# Substitutions at the interface between a minibinder and a RelE/ParE family toxin

A surface that mixes small nonpolar side chains, exposed backbone and charged groups poses a chemical problem: a binder must cover the nonpolar parts while offering partners to the polar groups it takes out of water. Here that surface belongs to a type II toxin-antitoxin system RelE/ParE family toxin from Alphaproteobacteria, and its partner is a helical minibinder of 64 residues. All structures and binding changes described are computational predictions, not experimental observations.

Target sequence: MKRYEVRLHPRVADDFRAIERSMKPHAGAATTKLILRELRQATFALADTPHRGTVRNELFSGLRVIGAGLRGSIAFSVDDAQGEVFVHIVSYGGFDWEARVRDRRRH

Starting binder sequence: MLEELKKNLKNVKKDLNDQIEKFKKHYKKNGGKITDEGRQILSNIRDIKIVIEKLKIKIAEESQ

Predicted structure:
Amino acid sequence: MKRYEVRLHPRVADDFRAIERSMKPHAGAATTKLILRELRQATFALADTPHRGTVRNELFSGLRVIGAGLRGSIAFSVDDAQGEVFVHIVSYGGFDWEARVRDRRRH
Amino acid sequence: MLEELKKNLKNVKKDLNDQIEKFKKHYKKNGGKITDEGRQILSNIRDIKIVIEKLKIKIAEESQ
Repeated sequence: MKRYEVRLHPRVADDFRAIERSMKPHAGAATTKLILRELRQATFALADTPHRGTVRNELFSGLRVIGAGLRGSIAFSVDDAQGEVFVHIVSYGGFDWEARVRDRRRH
Repeated sequence: MLEELKKNLKNVKKDLNDQIEKFKKHYKKNGGKITDEGRQILSNIRDIKIVIEKLKIKIAEESQ
């Protein structure tokens, strides 16, 4: 009963691709690969620790945010009745994700 | 595991050296002035150095 199912908003795959595209020319392929690996690991580790992070109800009710690695942010919601974590956005650099997270709600 | 970490460190150090050379070229091209692009390169360098330090810590942990 401790392990939640992690579900991703459909556009989170786009988030990872955008981060890779923006980072690789500047940080290099090896560095980018390690940063992305760390972001993926942190995203799916929420299955074991779903109630981590800072609650950001002012953005929308029930939103939680964790930091990941150097500059990563993962914004998610927890459904305790279903045992699920829903990941709305993954961001690197902290840039503009707060403005967009309302468009990433489940339903 | 230790061998993979050391390989990663070598490759990230190459990424660092590439950015340092990019900065030197930018600085020379711009007559010793630092532009917005120059500041971005310096920011990249700082981030890569942190990744290197994390790898060094992990390597030390695996060597115990």

In the starting model, binder helix 1 runs along the target from His26 to Arg37. Helix 2 meets the same region and extends to target Glu38 and the loop bearing Leu70 and Arg71. Each variant is built on the running best, the most favorable design so far, and is compared with it. Substitutions carry forward only when the variant improves on that design.

## The target helix around Leu34 and Ile35

V51R replaces a valine in binder helix 2 that rests against target Ile35. After V51R, the binder is predicted to show a large loss in affinity relative to the running best, here the starting design. The model finds no reliable placement for the variant. A long, charged side chain probably cannot be accommodated at this nonpolar contact.

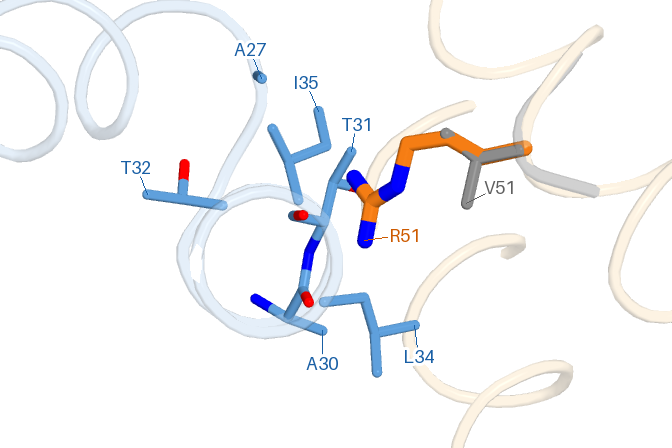
V51R is overlaid on the earlier pose near target Thr31, Leu34 and Ile35, with the old side chain gray, the new one orange and target residues blue. These views use one predicted model apiece and draw its polar contacts as dashes; the discussion ignores those that don't recur across predictions.

N8W changes a helix 1 asparagine that lies against target Leu34. The prediction for N8W is a worse binder. The tryptophan touches target Ala30, Lys33 and Leu34, while binder Asp15 gains contact with Ala30 and binder Lys58 pairs with target Glu38. These added contacts do not explain the loss.

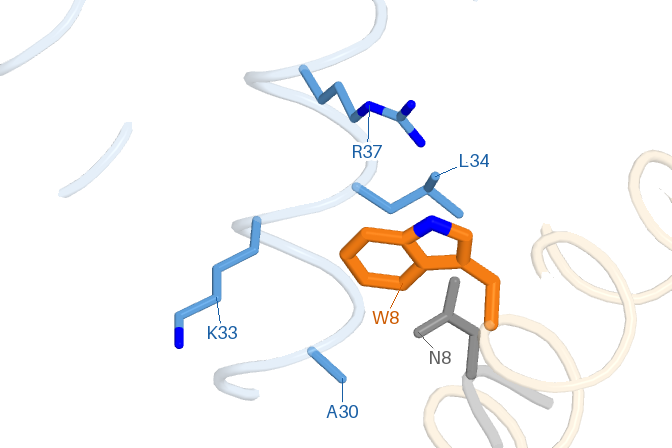
N8W is shown with target Ala30, Lys33, Leu34 and Arg37.

## The turn around target Gly28 and its surroundings

D15E+N44D alters both helices. Binder Asp15 sits against target Gly28 and hydrogen bonds to the backbone of Ala30 and Thr31 and to the Thr31 side chain; binder Asn44 touches target His26. The binder bearing D15E+N44D is predicted to hold the target less well than the running best. Glu15 keeps the aspartate's contacts, adding a bond to the Ala29 backbone and contact with Ala30, and Asp44 hydrogen bonds to His26. Elsewhere, binder Ile48 and Val51 reach target Thr31 and Leu34, respectively, and binder Asp47 leaves target Leu70. This variant alone cannot assign the loss to either substitution.

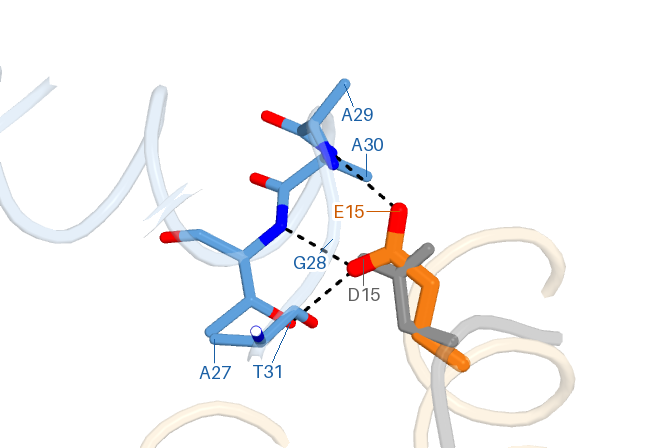
The D15E substitution of D15E+N44D is shown with target Ala27 through Thr31.

D15E alone lengthens the same backbone-bonded aspartate by one methylene group. Bearing this substitution, the binder is expected to bind the target less strongly. The Glu15 contacts and the changes along helix 2 recur, so D15E is sufficient for a loss. Aspartate appears to cap the start of a target helix, where backbone amides lack partners, and glutamate may do so only by displacing the binder.

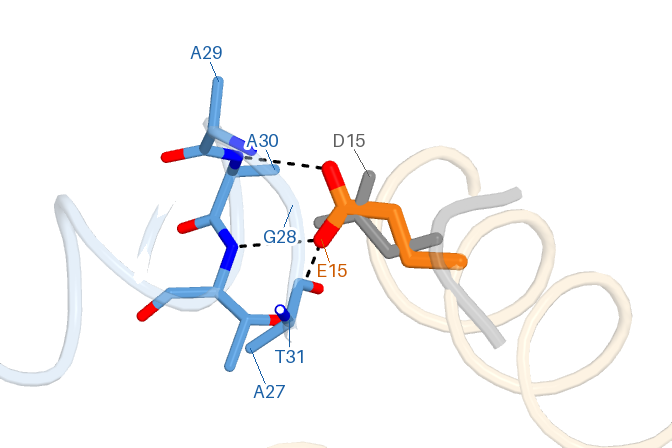
D15E alone is shown with target Gly28, Ala29, Ala30 and Thr31.

D15F puts an aromatic ring in place of the carboxylate that bonds to target Ala30 and Thr31. After D15F, predicted affinity falls far below that of the running best. No dependable bound arrangement emerges. Phenylalanine cannot replace those hydrogen bonds and is probably too bulky for the turn.

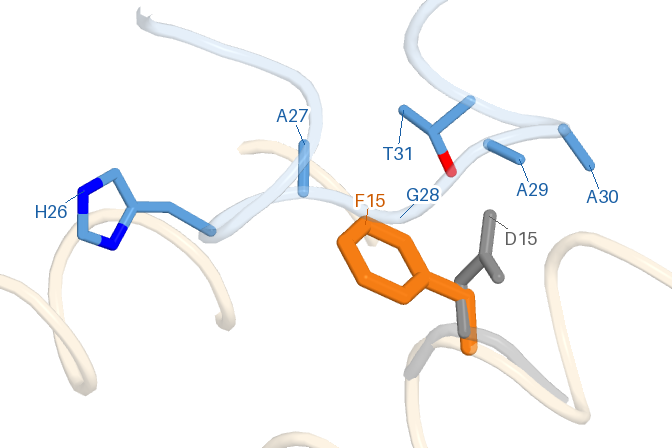
D15F is overlaid on the earlier pose beside target His26 through Thr31.

V12L+R46D enlarges binder Val12, which touches target Ala30, and reverses the charge of binder Arg46, which lies near the similarly positive target Arg71. The prediction is a much worse binder, with no trustworthy docking geometry. Leucine may crowd Ala30 and outweigh any relief of charge repulsion, but the effects of the two substitutions cannot be separated.

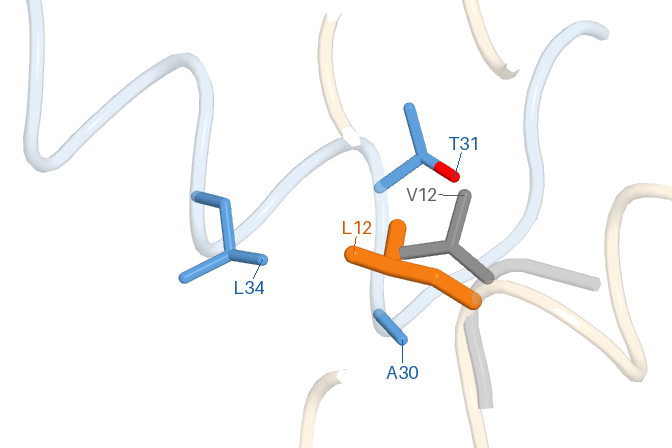
The V12L substitution of V12L+R46D is shown with target Ala30, Thr31 and Leu34.

Q19R replaces a helix 1 glutamine that hydrogen bonds to the backbone of target His26. The binder bearing Q19R is predicted to hold the target better than the running best, and it takes over that role. Arg19 bonds instead to the backbone of target Pro25 and lies against His26. The added side-chain packing may account for the gain.

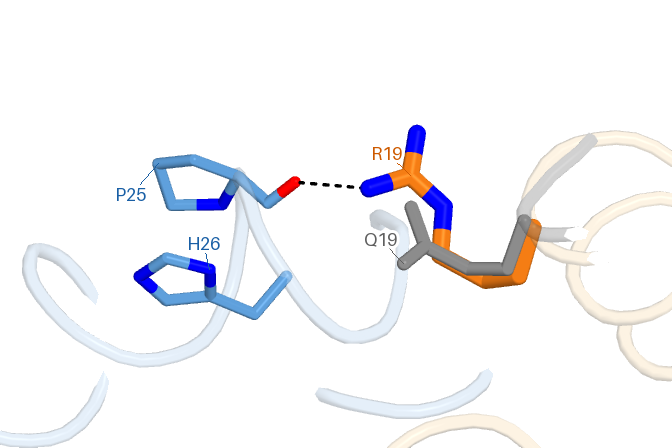
Q19R is shown with target Pro25 and His26.

D15W, made with Arg19 in place, exchanges the aspartate at target Gly28, Ala30 and Thr31 for tryptophan. Bearing D15W, the binder is computed to bind far less strongly. Its position on the target is left uncertain. As with phenylalanine, the likely cause is added bulk together with loss of the helix cap.

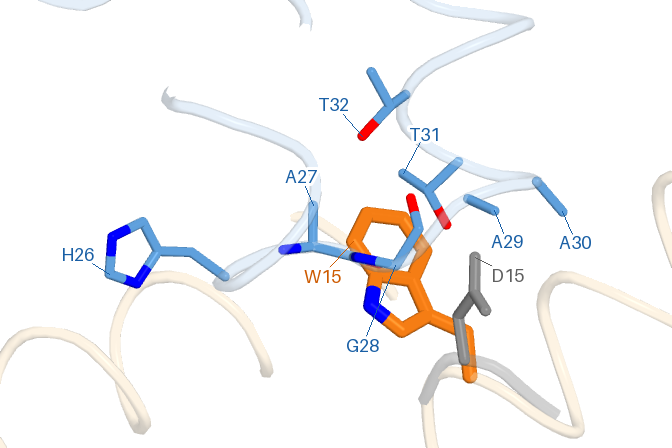
D15W is overlaid on the earlier pose beside target His26 through Thr32.

N11L+N44D changes binder Asn11, which only grazes target Ala30, and binder Asn44, which in this design touches target His26 and bonds to its backbone. After N11L+N44D, the binder shows approximate parity in predicted affinity with the running best, and neither substitution is kept. Leu11 remains peripheral, Asp44 touches His26 and bonds to its side chain, and binder Val51 gains contact with target Thr31. Trading one hydrogen bond for another plausibly changes little, although opposing effects could also cancel.

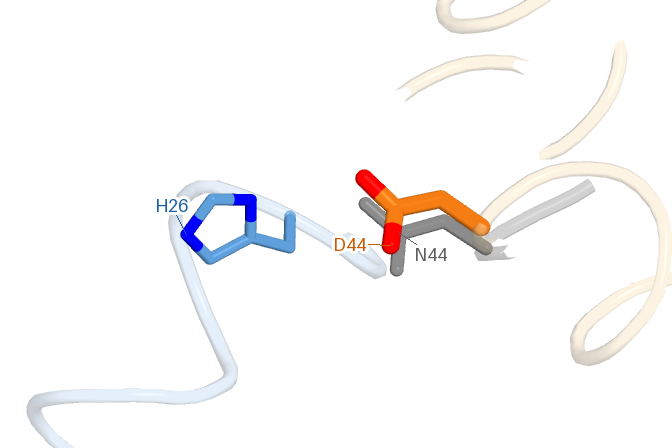
The N44D substitution of N11L+N44D is shown with target His26.

## The target helix from Ala30 to Glu38 and the adjoining loop

K54Y replaces the helix 2 lysine that forms a salt bridge with target Glu38. The modelled result is a much worse binder, for which no convincing complex is obtained. Tyrosine cannot complement the negative charge, and its rigid ring may fit poorly where a flexible chain lay.

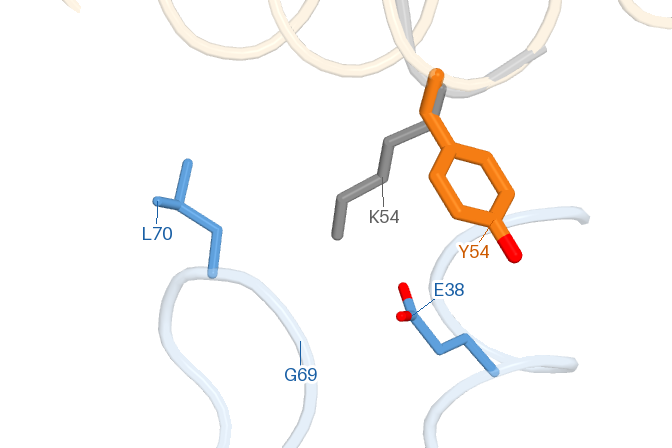
K54Y is overlaid on the earlier pose near target Glu38, Gly69 and Leu70.

R19V+D47V replaces binder Arg19, which contacts target Pro25 and His26, and binder Asp47, which touches target Leu70 and forms a salt bridge with Arg71. The binder bearing R19V+D47V is predicted to hold the target better than the running best, and both valines carry forward. Val19 meets target Ala27, and Val47 lies against Leu70 and Arg71. Binder Ile48 and Val51 also reach target Thr31 and Leu34, respectively. Nonpolar packing may be worth more here than polar bonds that compete with water, though neither valine can be credited alone.

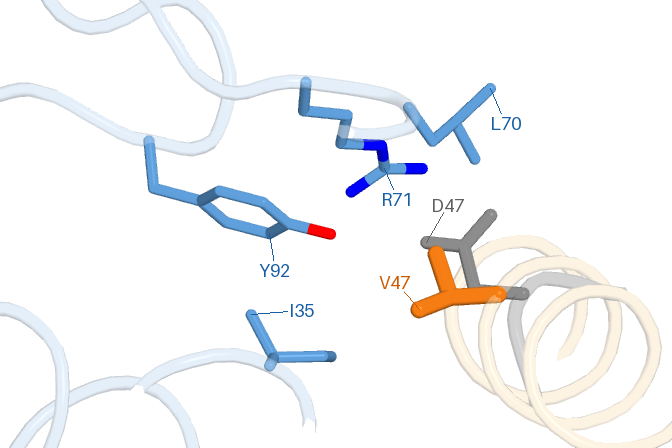
The D47V substitution of R19V+D47V is shown with target Ile35, Leu70, Arg71 and Tyr92.

N8W, now in the background with both valines, again replaces the asparagine beside target Leu34. Bearing N8W, the binder is predicted to bind less strongly. Trp8 again spans target Ala30, Lys33 and Leu34, and binder Lys22 bonds to the target Pro25 backbone. However, binder Val51 loses Leu34 and binder Lys54 loses its salt bridge to Glu38. The loss in both backgrounds suggests that the ring itself is poorly suited to this position, since the salt bridge breaks in only one.

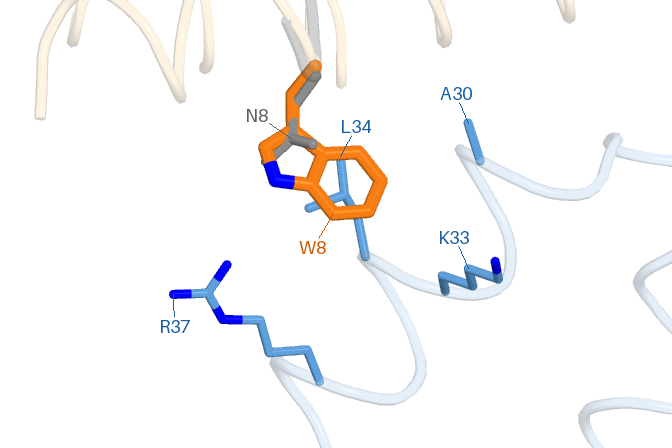
N8W in the Val19 and Val47 background is shown with target Ala30, Lys33, Leu34 and Arg37.

K54N substitutes a short, neutral amide for the lysine paired with target Glu38. After K54N, the binder is expected to lose affinity relative to the running best. Asn54 makes no persistent contact with the target, probably because it lacks both reach and charge.

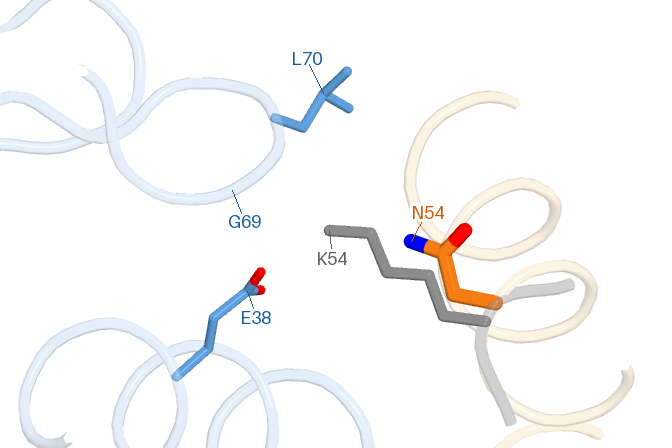
K54N is shown with target Glu38, Gly69 and Leu70.

L55F enlarges a helix 2 leucine that rests on target Leu34. The prediction for L55F is a much worse binder. Phe55 still touches Leu34, and binder Lys22 and Asn44 gain bonds to the backbone of target Pro25 and His26. However, binder Val12 parts from target Ala30, and binder Val51 from Leu34. The ring may act as a wedge that lifts other side chains off the target helix.

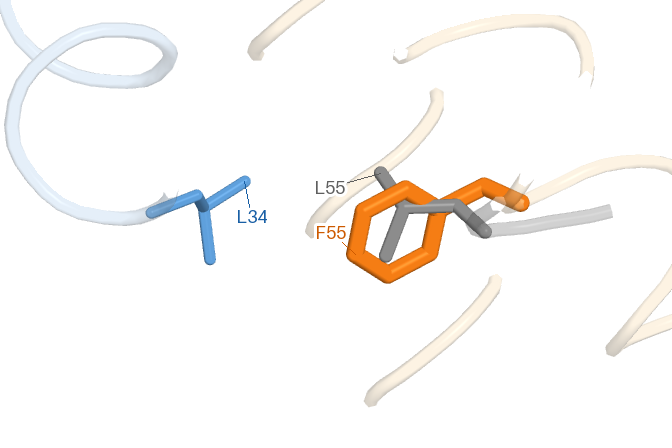
L55F is shown with target Leu34.

N11D places a negative charge where binder Asn11 lightly brushes target Ala30. The binder bearing N11D is predicted to hold the target about as well as the running best, which is retained. Asp11 is equally marginal, suggesting that this position contributes little to the interface.

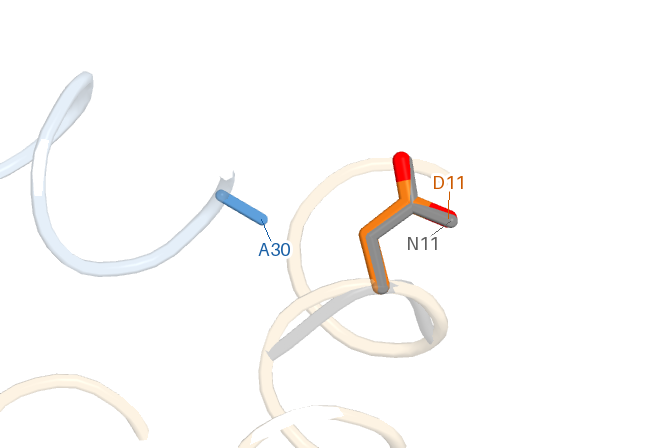
N11D is shown with target Ala30.

## The contact face of binder helix 2

I48L moves the branch point of a binder side chain that touches target Ala27 and Thr31. Bearing I48L, the binder is computed to bind far less strongly. It adopts a different pose, with Leu48 against target Thr49. Because the two residues are isomers, the original fit probably depends on the shape of isoleucine as well as its hydrophobicity.

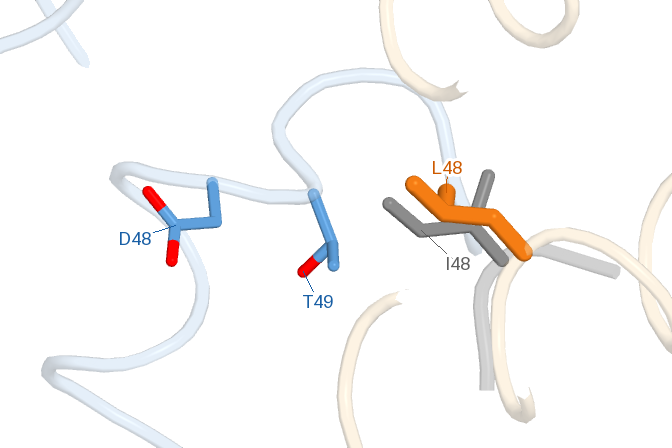
I48L is shown near target Asp48 and Thr49, with the old binder overlaid on the new pose.

K54R exchanges the lysine paired with target Glu38 for another positive residue. After K54R, the binder shows a predicted loss in affinity relative to the running best. Arg54 preserves the salt bridge, but binder Val51 loses contact with target Leu34. Charge alone thus appears insufficient, and the larger guanidinium group may disturb nearby packing.

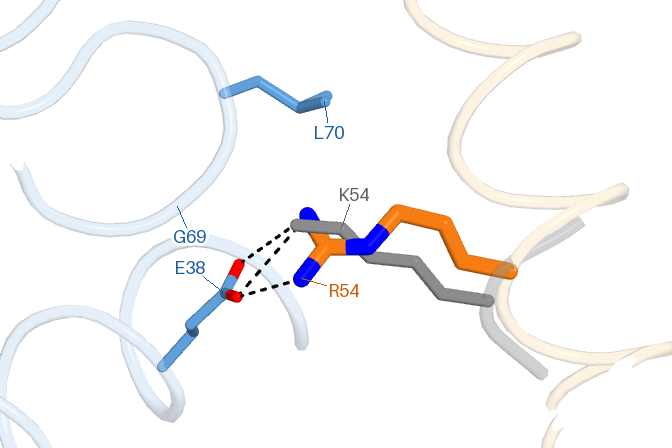
K54R is shown with target Glu38, Gly69 and Leu70.

N44W puts tryptophan in place of the binder asparagine that lies against target His26. The prediction for N44W is a better binder, which becomes the running best. Trp44 contacts target Met23, His26, Ala27 and Tyr92. Binder Arg46 is no longer close to target Arg71, and binder Ile48 gives up target Thr31. The indole probably covers a largely nonpolar patch that asparagine and aspartate are too small to span, and reduced charge repulsion may also help.

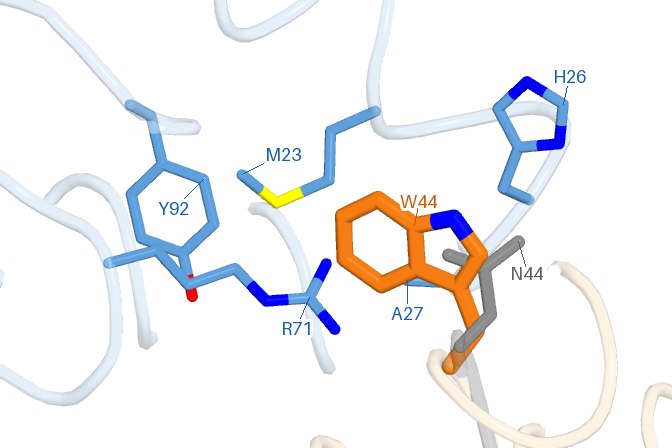
N44W is shown with target Met23, His26, Ala27, Arg71 and Tyr92.

## The interface as a whole

The best design overall differs from the start by Q19V+N44W+D47V. It is predicted to bind far better than the starting design, and its interface is modelled with confidence. In this model, binder Ser43 hydrogen bonds to target Arg71 and Val47 retains its contact with Leu70, while Val19 is no longer among the clear contacts.

Best binder sequence: MLEELKKNLKNVKKDLNDVIEKFKKHYKKNGGKITDEGRQILSWIRVIKIVIEKLKIKIAEESQ

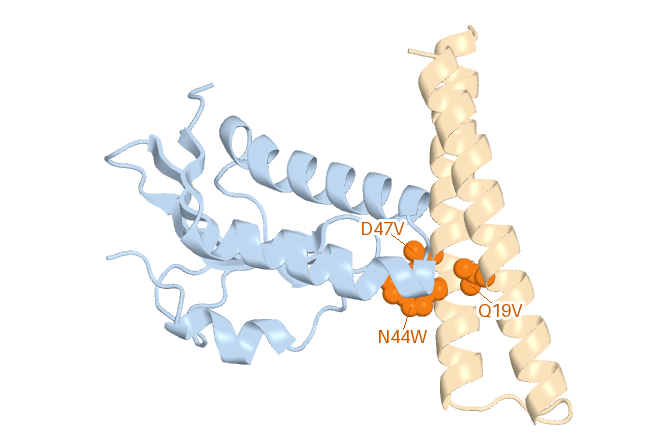
The whole complex is shown with the target pale blue, the binder pale orange and side chains that differ from the start as orange spheres.

The predictions favor a closely fitted nonpolar face on binder helix 2. This means a large aromatic residue at position 44 against target Met23, His26, Ala27 and Tyr92, and aliphatic residues beyond it: Val47 and Ile50 at target Leu70, Ile48 at Ala27, Val51 at Ile35 and Leu55 at Leu34. Valines at binder positions 19 and 47 are supported only as a pair.

The favored polar anchors are a short carboxylate, binder Asp15, at the start of the target helix, and binder Lys54 opposite target Glu38. Every replacement tried at either position lowers predicted affinity, even when the charge is conserved. Binder Glu4 keeps its salt bridge to target Arg37, although it is never varied, and position 11 appears tolerant.

The predictions disfavor aromatic bulk at binder positions 8, 15, 54 and 55, arginine at 51, leucine at 48, and the combination V12L+R46D. Added contacts alone are a poor guide: a large ring is favored at the patch beside target Met23 and Tyr92, whereas along the Leu34 helix the predictions prefer the smaller side chains already in place.